How does a binder cover exposed hydrophobic side chains while also satisfying the charges around them? This largely helical site on the XisI protein of the Terrabacteria group poses that problem, with several acids and a lysine bordering its nonpolar surface.

Target sequence: MDRLAKYRQIVRTFLMEYSKTKPINDDIEIQVLFDTEHDHYQIVDLGWDGHNRIYSCPIHLDIRDGKVWIQRNQTDELIAQELVLMGVAREDIVLGLQPPYARQFTSYGVA

Starting nanobody sequence: DVQLQASGGGSVQAGGSLRLSCVASQNIRSLYVMGWYRQVPGSQRERVALIFPDWTDYAGSVEGRFTISRDNAKNSIYLQMNNLKPEDSAVYYCRAVKKREYWGQGTQVTVSS

Backbone model:
């Protein structure tokens, strides 16, 4: 399996396993949305908390230029570390949720 | 915490076969990935084979000769090693990942020419 295909599988596996977490509230659904044509992968929480409509995206990952971009993480998951443990090279992870100048001070890749 | 117990190593002549086993202390369905790594003295551990919930990955040097498998009922993974070569001699470690990594104690594989 080539490197890009492997990263796609790792990202999908991570998000599918995350989605198996039971919601605290039975009225909230965890959706996994994969755009495999453009390499956009996200989790969406959808439902109700009482009378309040819930719609949020706690995780958004992209694959871009052969690298895995962490665009959003509003969870307690250490996504970059978990991706490394699953087989993504550190230099192939971009912390897209940080401004570009800050990425050079991490152990991860730069765009 | 996940505890891993590796077994099944031993000595075999080149061309022979061995089957390694790794038993986990937790339900392996909850693990993100399990796999086998190997190490010879003086070298870094290298990936041999990985098993994810619905796919597998092999190092090029073992593809076609080694097969990783899983038995969820026994909380175990296996490595079937066929057509063994002296270059396959190493300590083989099983590994599991769930938010962090866990390692077994290793099992020695020795292949004589």
């Amino acid at each position: 399996m080539d490197r890009l295909a492997k990263y796609r599988q790792i990202v999908r596996t991570f998000l599918m396993e995350y989605s198996k977490t039971k919601p605290i509230n039975d009225d909230i659904e965890i959706q996994v949305l994969f755009d495999t044509e453009h390499d956009h992968y996200q989790i969406v929480d959808l439902g109700w908390d009482g009378h309040n409509r819930i719609y949020s995206c706690p995780i958004h990952l992209d694959i871009r230029d052969g690298k895995v971009w962490i665009q959003r993480n509003q969870t307690d998951e250490l996504i970059a570390q978990e991706l490394v443990l699953m087989g993504v090279a550190r230099e192939d992870i971009v912390l897209g949720l940080q401004p570009p100048y800050a990425r050079q001070f991490t152990s991860y890749g730069v765009a | 915490d996940v505890q891993l117990q590796a077994s099944g190593g031993g000595s075999v002549q080149a061309g022979g076969s061995l089957r390694l086993s790794c038993v986990a202390s937790q339900n392996i369905r909850s693990l993100y990935v399990m796999g086998w790594y190997r190490q010879v003295p003086g070298s870094q551990r290298e990936r041999v084979a990985l098993i994810f919930p619905d796919w597998t990955d092999y190092a090029g040097s073992v593809e076609g000769r080694f097969t990783i498998s899983r038995d969820n009922a026994k909380n175990s993974i296996y490595l079937q090693m066929n057509n063994l070569k002296p270059e396959d001699s190493a300590v083989y470690y099983c590994r599991a990942v769930k938010k962090r990594e866990y390692w077994g104690q290793g099992t020695q594989v020795t292949v004589s020419s």

All structures and binding outcomes here are computed, not measured. Numbering runs sequentially along each chain, without an antibody scheme.

Initially, binder Tyr32 lies against target Phe14, Glu17 and Met86. The binder's CDR2 loop meets the target from Met1 to Glu17, while CDR3 reaches Glu77, Glu82 and Leu85. Each step mutates the template, meaning the best nanobody so far.

## Step 1: CDR3

Does the p.Arg100Gly variant bind less or more avidly than the template?

Far more avidly, by prediction, and it becomes the template. Arg100 only grazes target Leu85, whereas the backbones of Gly100 and neighboring Lys99 both hydrogen-bond to target Glu82. Glycine's flexibility may let the loop turn toward that acid.

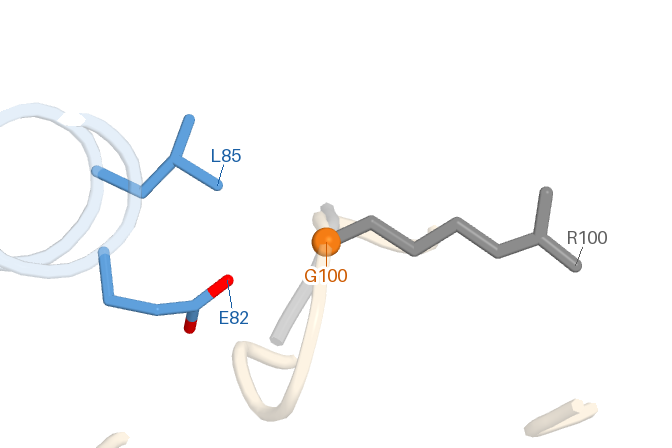
The p.Arg100Gly site, with the old side chain gray, the new residue orange, and target Glu82 and Leu85 blue. These views use one predicted model apiece and draw its polar contacts as dashes; only those that persist from model to model count as bonds in the text.

## Step 2: CDR1

In what direction, if any, does p.Tyr32Thr move binding?

Downward, in the model. Tyrosine touches target Phe14, Glu17, Glu82 and Met86, but threonine keeps only Met86, probably for lack of reach. Binder Gly100 also loses its hydrogen bond.

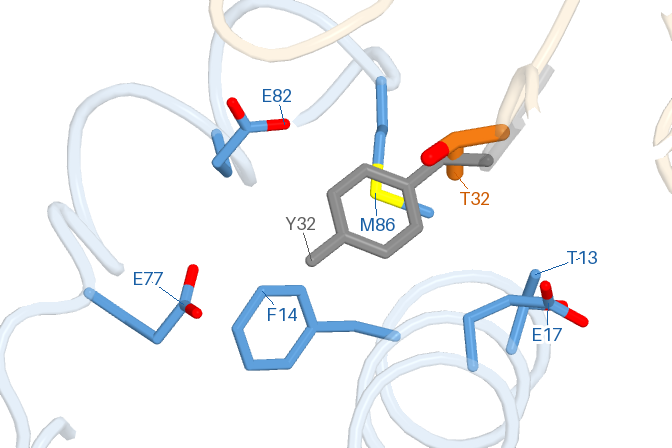
The p.Tyr32Thr site with target Phe14, Glu17, Glu82 and Met86.

## Step 3: CDR1

Is p.Leu31Asn a good or bad idea for binding?

A bad idea; predicted binding drops. Both residues merely brush target Glu17, with asparagine also skimming Thr21. Binder Tyr32 loses contact with target Glu82, so the cost may be indirect.

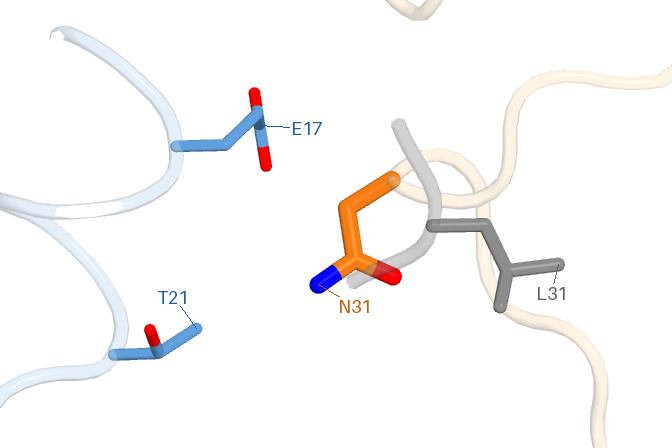
The p.Leu31Asn site with target Glu17 and Thr21.

## Step 4: CDR3

Does p.Lys99Asp make the nanobody bind less or more avidly?

Far less avidly, the model predicts. Lys99 forms a salt bridge with target Glu77 and a backbone hydrogen bond to Glu82. The variant cannot be placed reliably, but repulsion between aspartate and these acids is a likely cause.

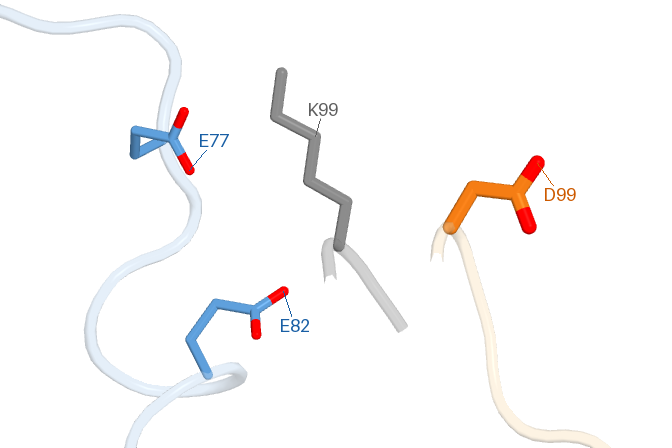
The p.Lys99Asp site with target Glu77 and Glu82.

## Step 5: Across the loops

Which way, if any, do p.Arg29Ser, p.Asp57Ile and p.Gly100Ser together move binding?

Steeply downward, by prediction, with no dependable pose. In the template, Arg29 grazes target Glu17, Asp57 pairs with target Lys6, and Gly100 bonds to target Glu82. Disturbing either of the last two could hurt, but the effects cannot be separated.

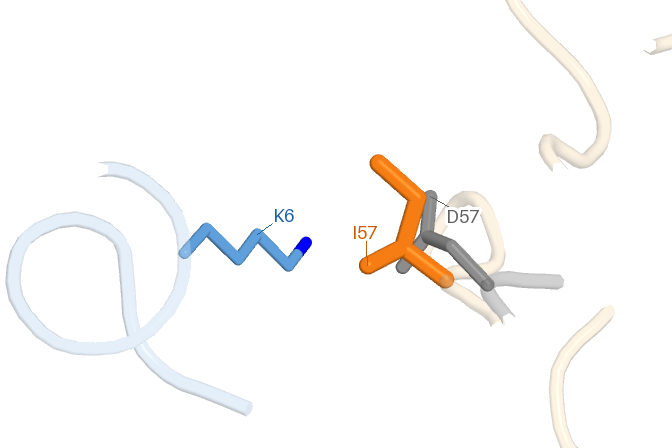
The p.Asp57Ile site with target Lys6.

## Step 6: CDR1

What about p.Tyr32Lys: good idea or bad?

Neither; predicted binding holds about steady, and the template stays. Lysine keeps tyrosine's contacts with target Phe14 and Glu17 and forms a salt bridge to Glu82. That may offset losing target Met86 and the backbone hydrogen bonds from binder residues 99 and 100.

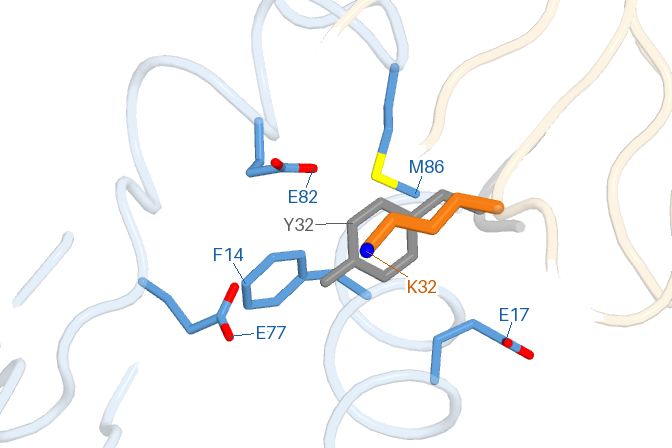
The p.Tyr32Lys site with target Phe14, Glu17, Glu82 and Met86.

## Step 7: CDR3

Does the p.Val97Arg variant bind less or more avidly?

Less avidly, as modelled. Valine rests on target Leu85, while arginine instead forms salt bridges with Glu77 and Glu82. The pose shifts: binder Tyr37 picks up Leu85, but binder Tyr32 leaves target Phe14, Glu82 and Met86. The new charge pairs apparently cannot repay the lost packing.

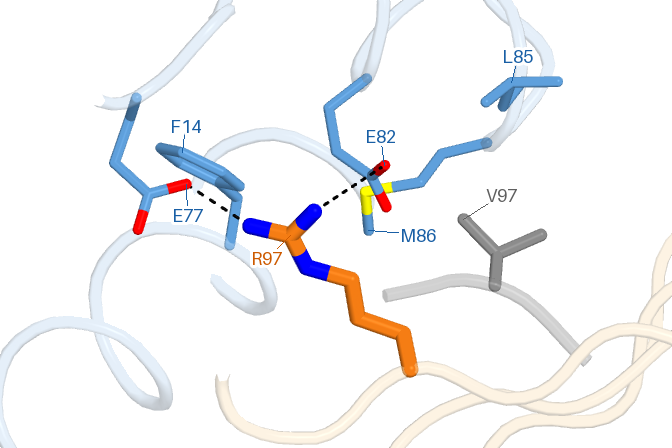
The p.Val97Arg site with target Glu77, Glu82 and Leu85.

## Step 8: CDR1 and CDR2

In what direction, if any, do p.Leu31Phe, p.Tyr32Gly and p.Asp57Leu move binding?

Sharply downward, the model indicates, and the pose is uncertain. Leu31 has little contact to lose, so removing Tyr32's broad packing and Asp57's salt bridge to target Lys6 seems the likelier cause, though no mutation is isolated here.

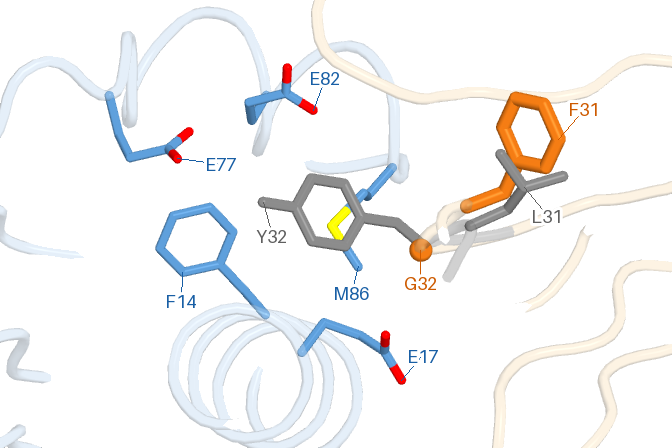
The p.Tyr32Gly and p.Leu31Phe sites with target Phe14, Glu17, Glu82 and Met86.

## Step 9: CDR1 and CDR2

Is combining p.Arg29Ser, p.Phe52Gly and p.Trp55Phe a good or bad idea?

A bad one; computed affinity falls. Position 29 remains marginal, and position 52 loses its light touch on target Ile10, Thr13 and Met86. Phe55 keeps target Met1, Gln9 and Ile10 but loses Lys6 and, lacking tryptophan's ring NH, the hydrogen bond to Thr13. Any of these losses may contribute.

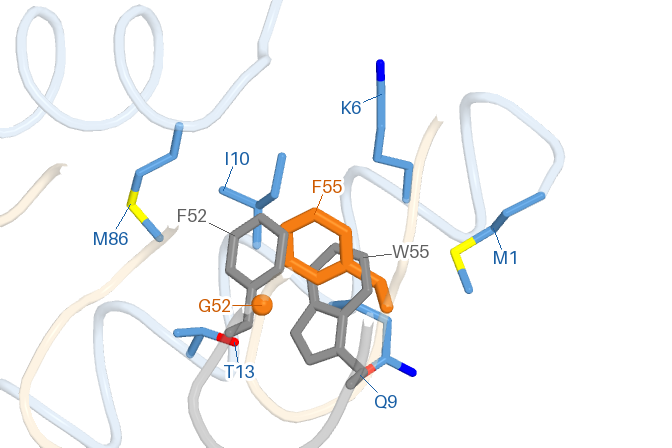
The p.Trp55Phe and p.Phe52Gly sites with target Met1, Lys6, Gln9, Ile10, Thr13 and Met86.

## Step 10: CDR1

With p.Tyr32Gly alone, does the nanobody bind less or more avidly?

Far less avidly, by prediction, and without a reliable pose. Glycine offers nothing to replace the ring lying across target Phe14, Glu17, Glu82 and Met86, which plausibly explains why it costs more than threonine.

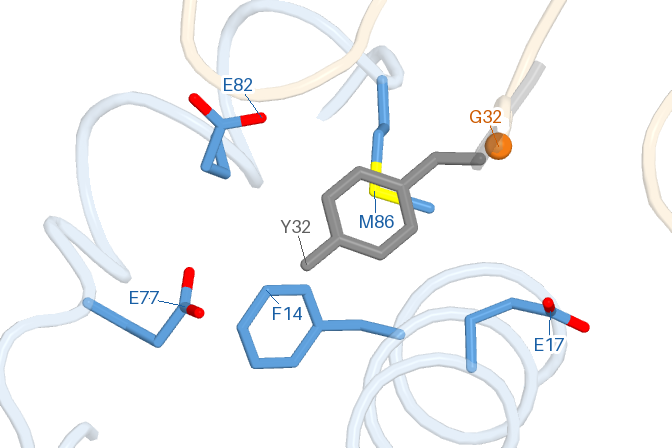
The p.Tyr32Gly variant overlaid on the template's pose, with target Phe14, Glu17, Glu82 and Met86.

## Step 11: CDR3

Which way, if any, does p.Glu101Arg move binding?

Far downward in the model, which finds no trustworthy placement. Glu101 leans on target Leu85 and has no salt bridge to the target, so its contacts do not explain so large a loss.

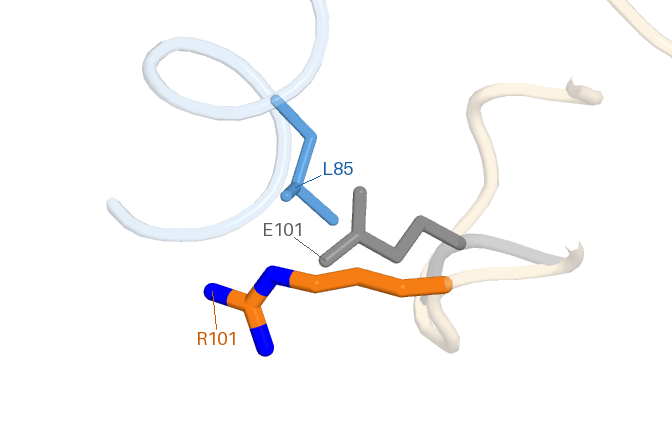
The p.Glu101Arg variant overlaid on the template's pose, with target Leu85.

## Step 12: Across the loops

Are p.Leu31Phe, p.Phe52Tyr and p.Lys99Arg together a good or bad idea?

A good idea; predicted affinity rises, and all three enter the template. Phe31 makes no stable target contact. Tyr52 turns phenylalanine's light touch into packing against target Ile10 and a hydrogen bond to the Met86 backbone. Arg99 keeps lysine's interactions and adds a salt bridge to target Asp76, although binder Tyr32 slips off Glu82. Positions 52 and 99 both offer plausible gains, but neither is tested alone.

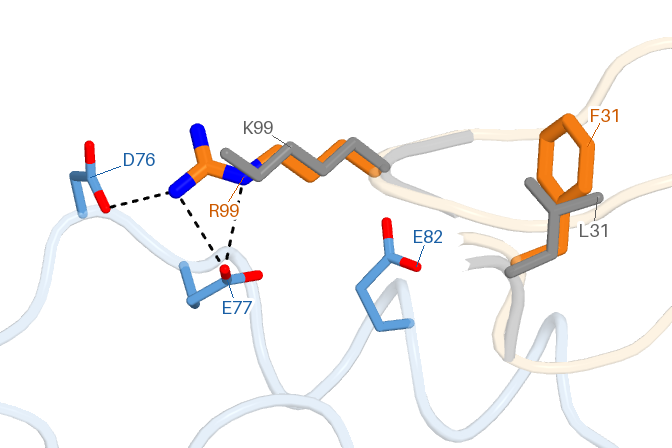
The p.Lys99Arg and p.Leu31Phe sites with target Asp76, Glu77 and Glu82.

## Step 13: CDR2

Does the p.Asp57Gly variant bind less or more avidly than this template?

Far less avidly, as computed. The salt bridge to target Lys6 disappears, and glycine makes no lasting contact in its place.

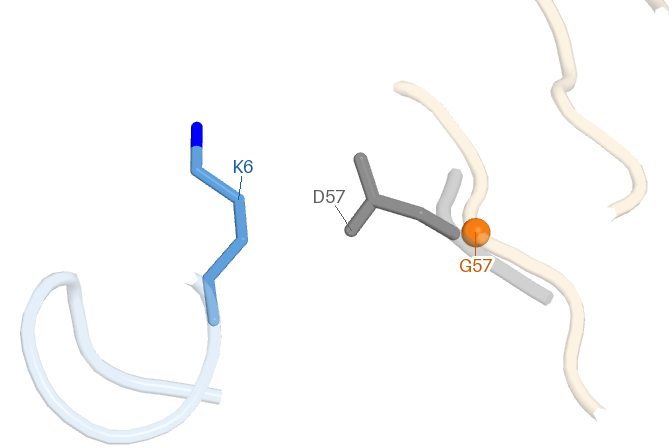
The p.Asp57Gly site with target Lys6.

## Step 14: CDR2

In what direction, if any, does p.Asp57Ala move binding?

Downward, by prediction. Alanine also forfeits the bridge to target Lys6, suggesting that the charge matters. Its smaller penalty may reflect a backbone less floppy than glycine's.

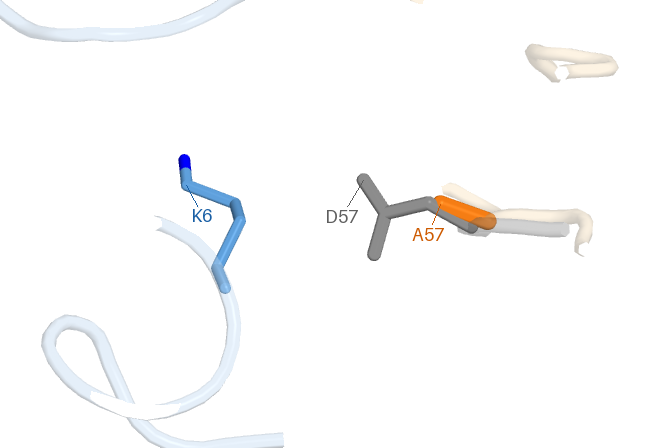
The p.Asp57Ala site with target Lys6.

## Step 15: CDR1 and CDR2

Consider p.Tyr32Asn, p.Val33Phe and p.Tyr52Arg together: good idea or bad?

Bad; modelled binding plunges, and no convincing pose emerges. All three original residues touch target Met86. Shortening one, enlarging another and charging the third may spoil the fit around that nonpolar side chain, though their shares are unknown.

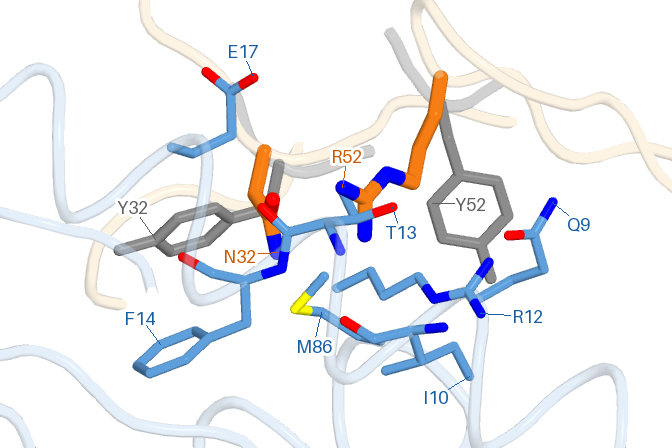
The variant with p.Tyr32Asn and p.Tyr52Arg overlaid on the template's pose, with target Ile10, Phe14, Glu17 and Met86.

## Step 16: CDR1

On the current template, does p.Tyr32Lys give less or more avid binding?

About equally avid binding is predicted, so tyrosine stays. Lysine retains target Phe14 and Met86, gives up Glu17 and pairs with Glu82. Binder residues 99 and 100 again lose their backbone bonds to Glu82, suggesting an even trade.

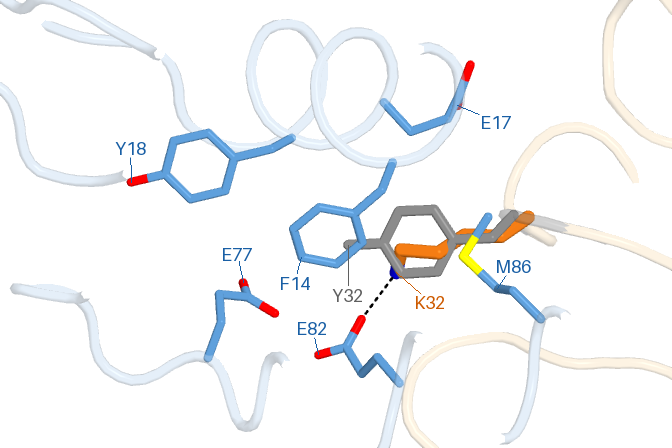
The p.Tyr32Lys site with target Phe14, Glu17, Glu82 and Met86.

## Step 17: CDR3

Which way, if any, does p.Glu101Tyr move binding?

Sharply downward, by prediction. The nanobody adopts a different pose, with Tyr101 against target Glu17 and Glu82 instead of Leu85. Since arginine also fares poorly, glutamate may help maintain the original arrangement.

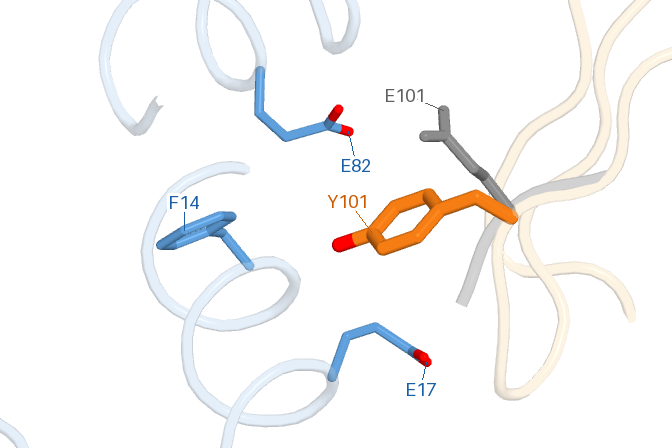
The p.Glu101Tyr site, with the template overlaid on the variant's pose, beside target Phe14, Glu17 and Glu82.

## Step 18: CDR1

Is p.Tyr32Trp a good or bad idea for binding?

A good idea; computed affinity rises, and the mutation is kept. Tryptophan holds target Phe14, Glu17 and Met86 and adds Glu82, while binder Tyr52 settles against Met86. The wider packing seems to outweigh the lost backbone hydrogen bonds from binder Arg99 and Gly100.

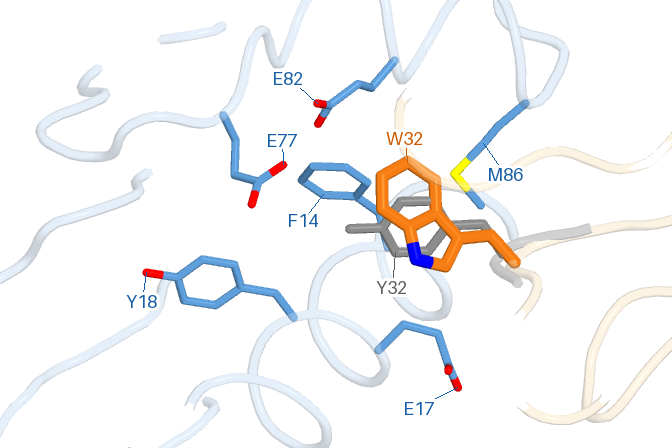
The p.Tyr32Trp site with target Phe14, Glu17, Glu82 and Met86.

## The resulting design

The best design, predicted to bind far better than the start, carries p.Leu31Phe, p.Tyr32Trp, p.Phe52Tyr, p.Lys99Arg and p.Arg100Gly.

Final sequence: DVQLQASGGGSVQAGGSLRLSCVASQNIRSFWVMGWYRQVPGSQRERVALIYPDWTDYAGSVEGRFTISRDNAKNSIYLQMNNLKPEDSAVYYCRAVKRGEYWGQGTQVTVSS

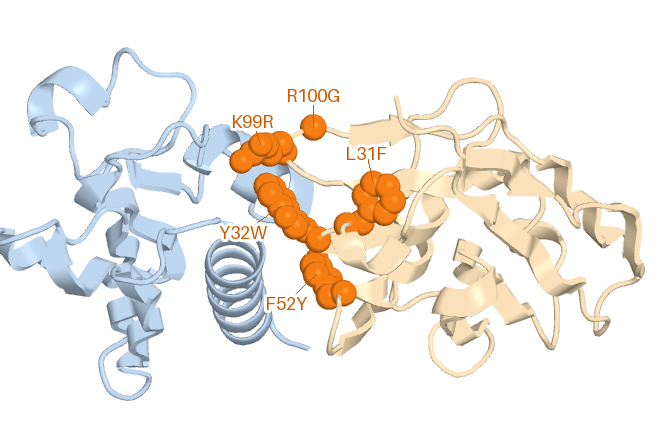
The final complex, with the target pale blue, the binder pale orange, and side chains that differ from the start as orange spheres.

The predictions favor a long or broad side chain at binder position 32, covering target Phe14 and its neighbors: tryptophan leads, with tyrosine and lysine about level. They favor an acid at 57 facing target Lys6, a base at 99 facing target Glu77, and glycine at 100. Binder Val97 and Glu101 are best left against target Leu85. Binder Tyr52 and Trp55 appear to suit the surface around target Ile10 by combining rings with hydrogen-bond donors, although that evidence comes from combined mutations.

They disfavor small residues at 32, asparagine at 31, losing the acid at 57, an acid at 99, bulky replacements at 101, and salt bridges gained at the expense of packing on target Phe14 and Met86.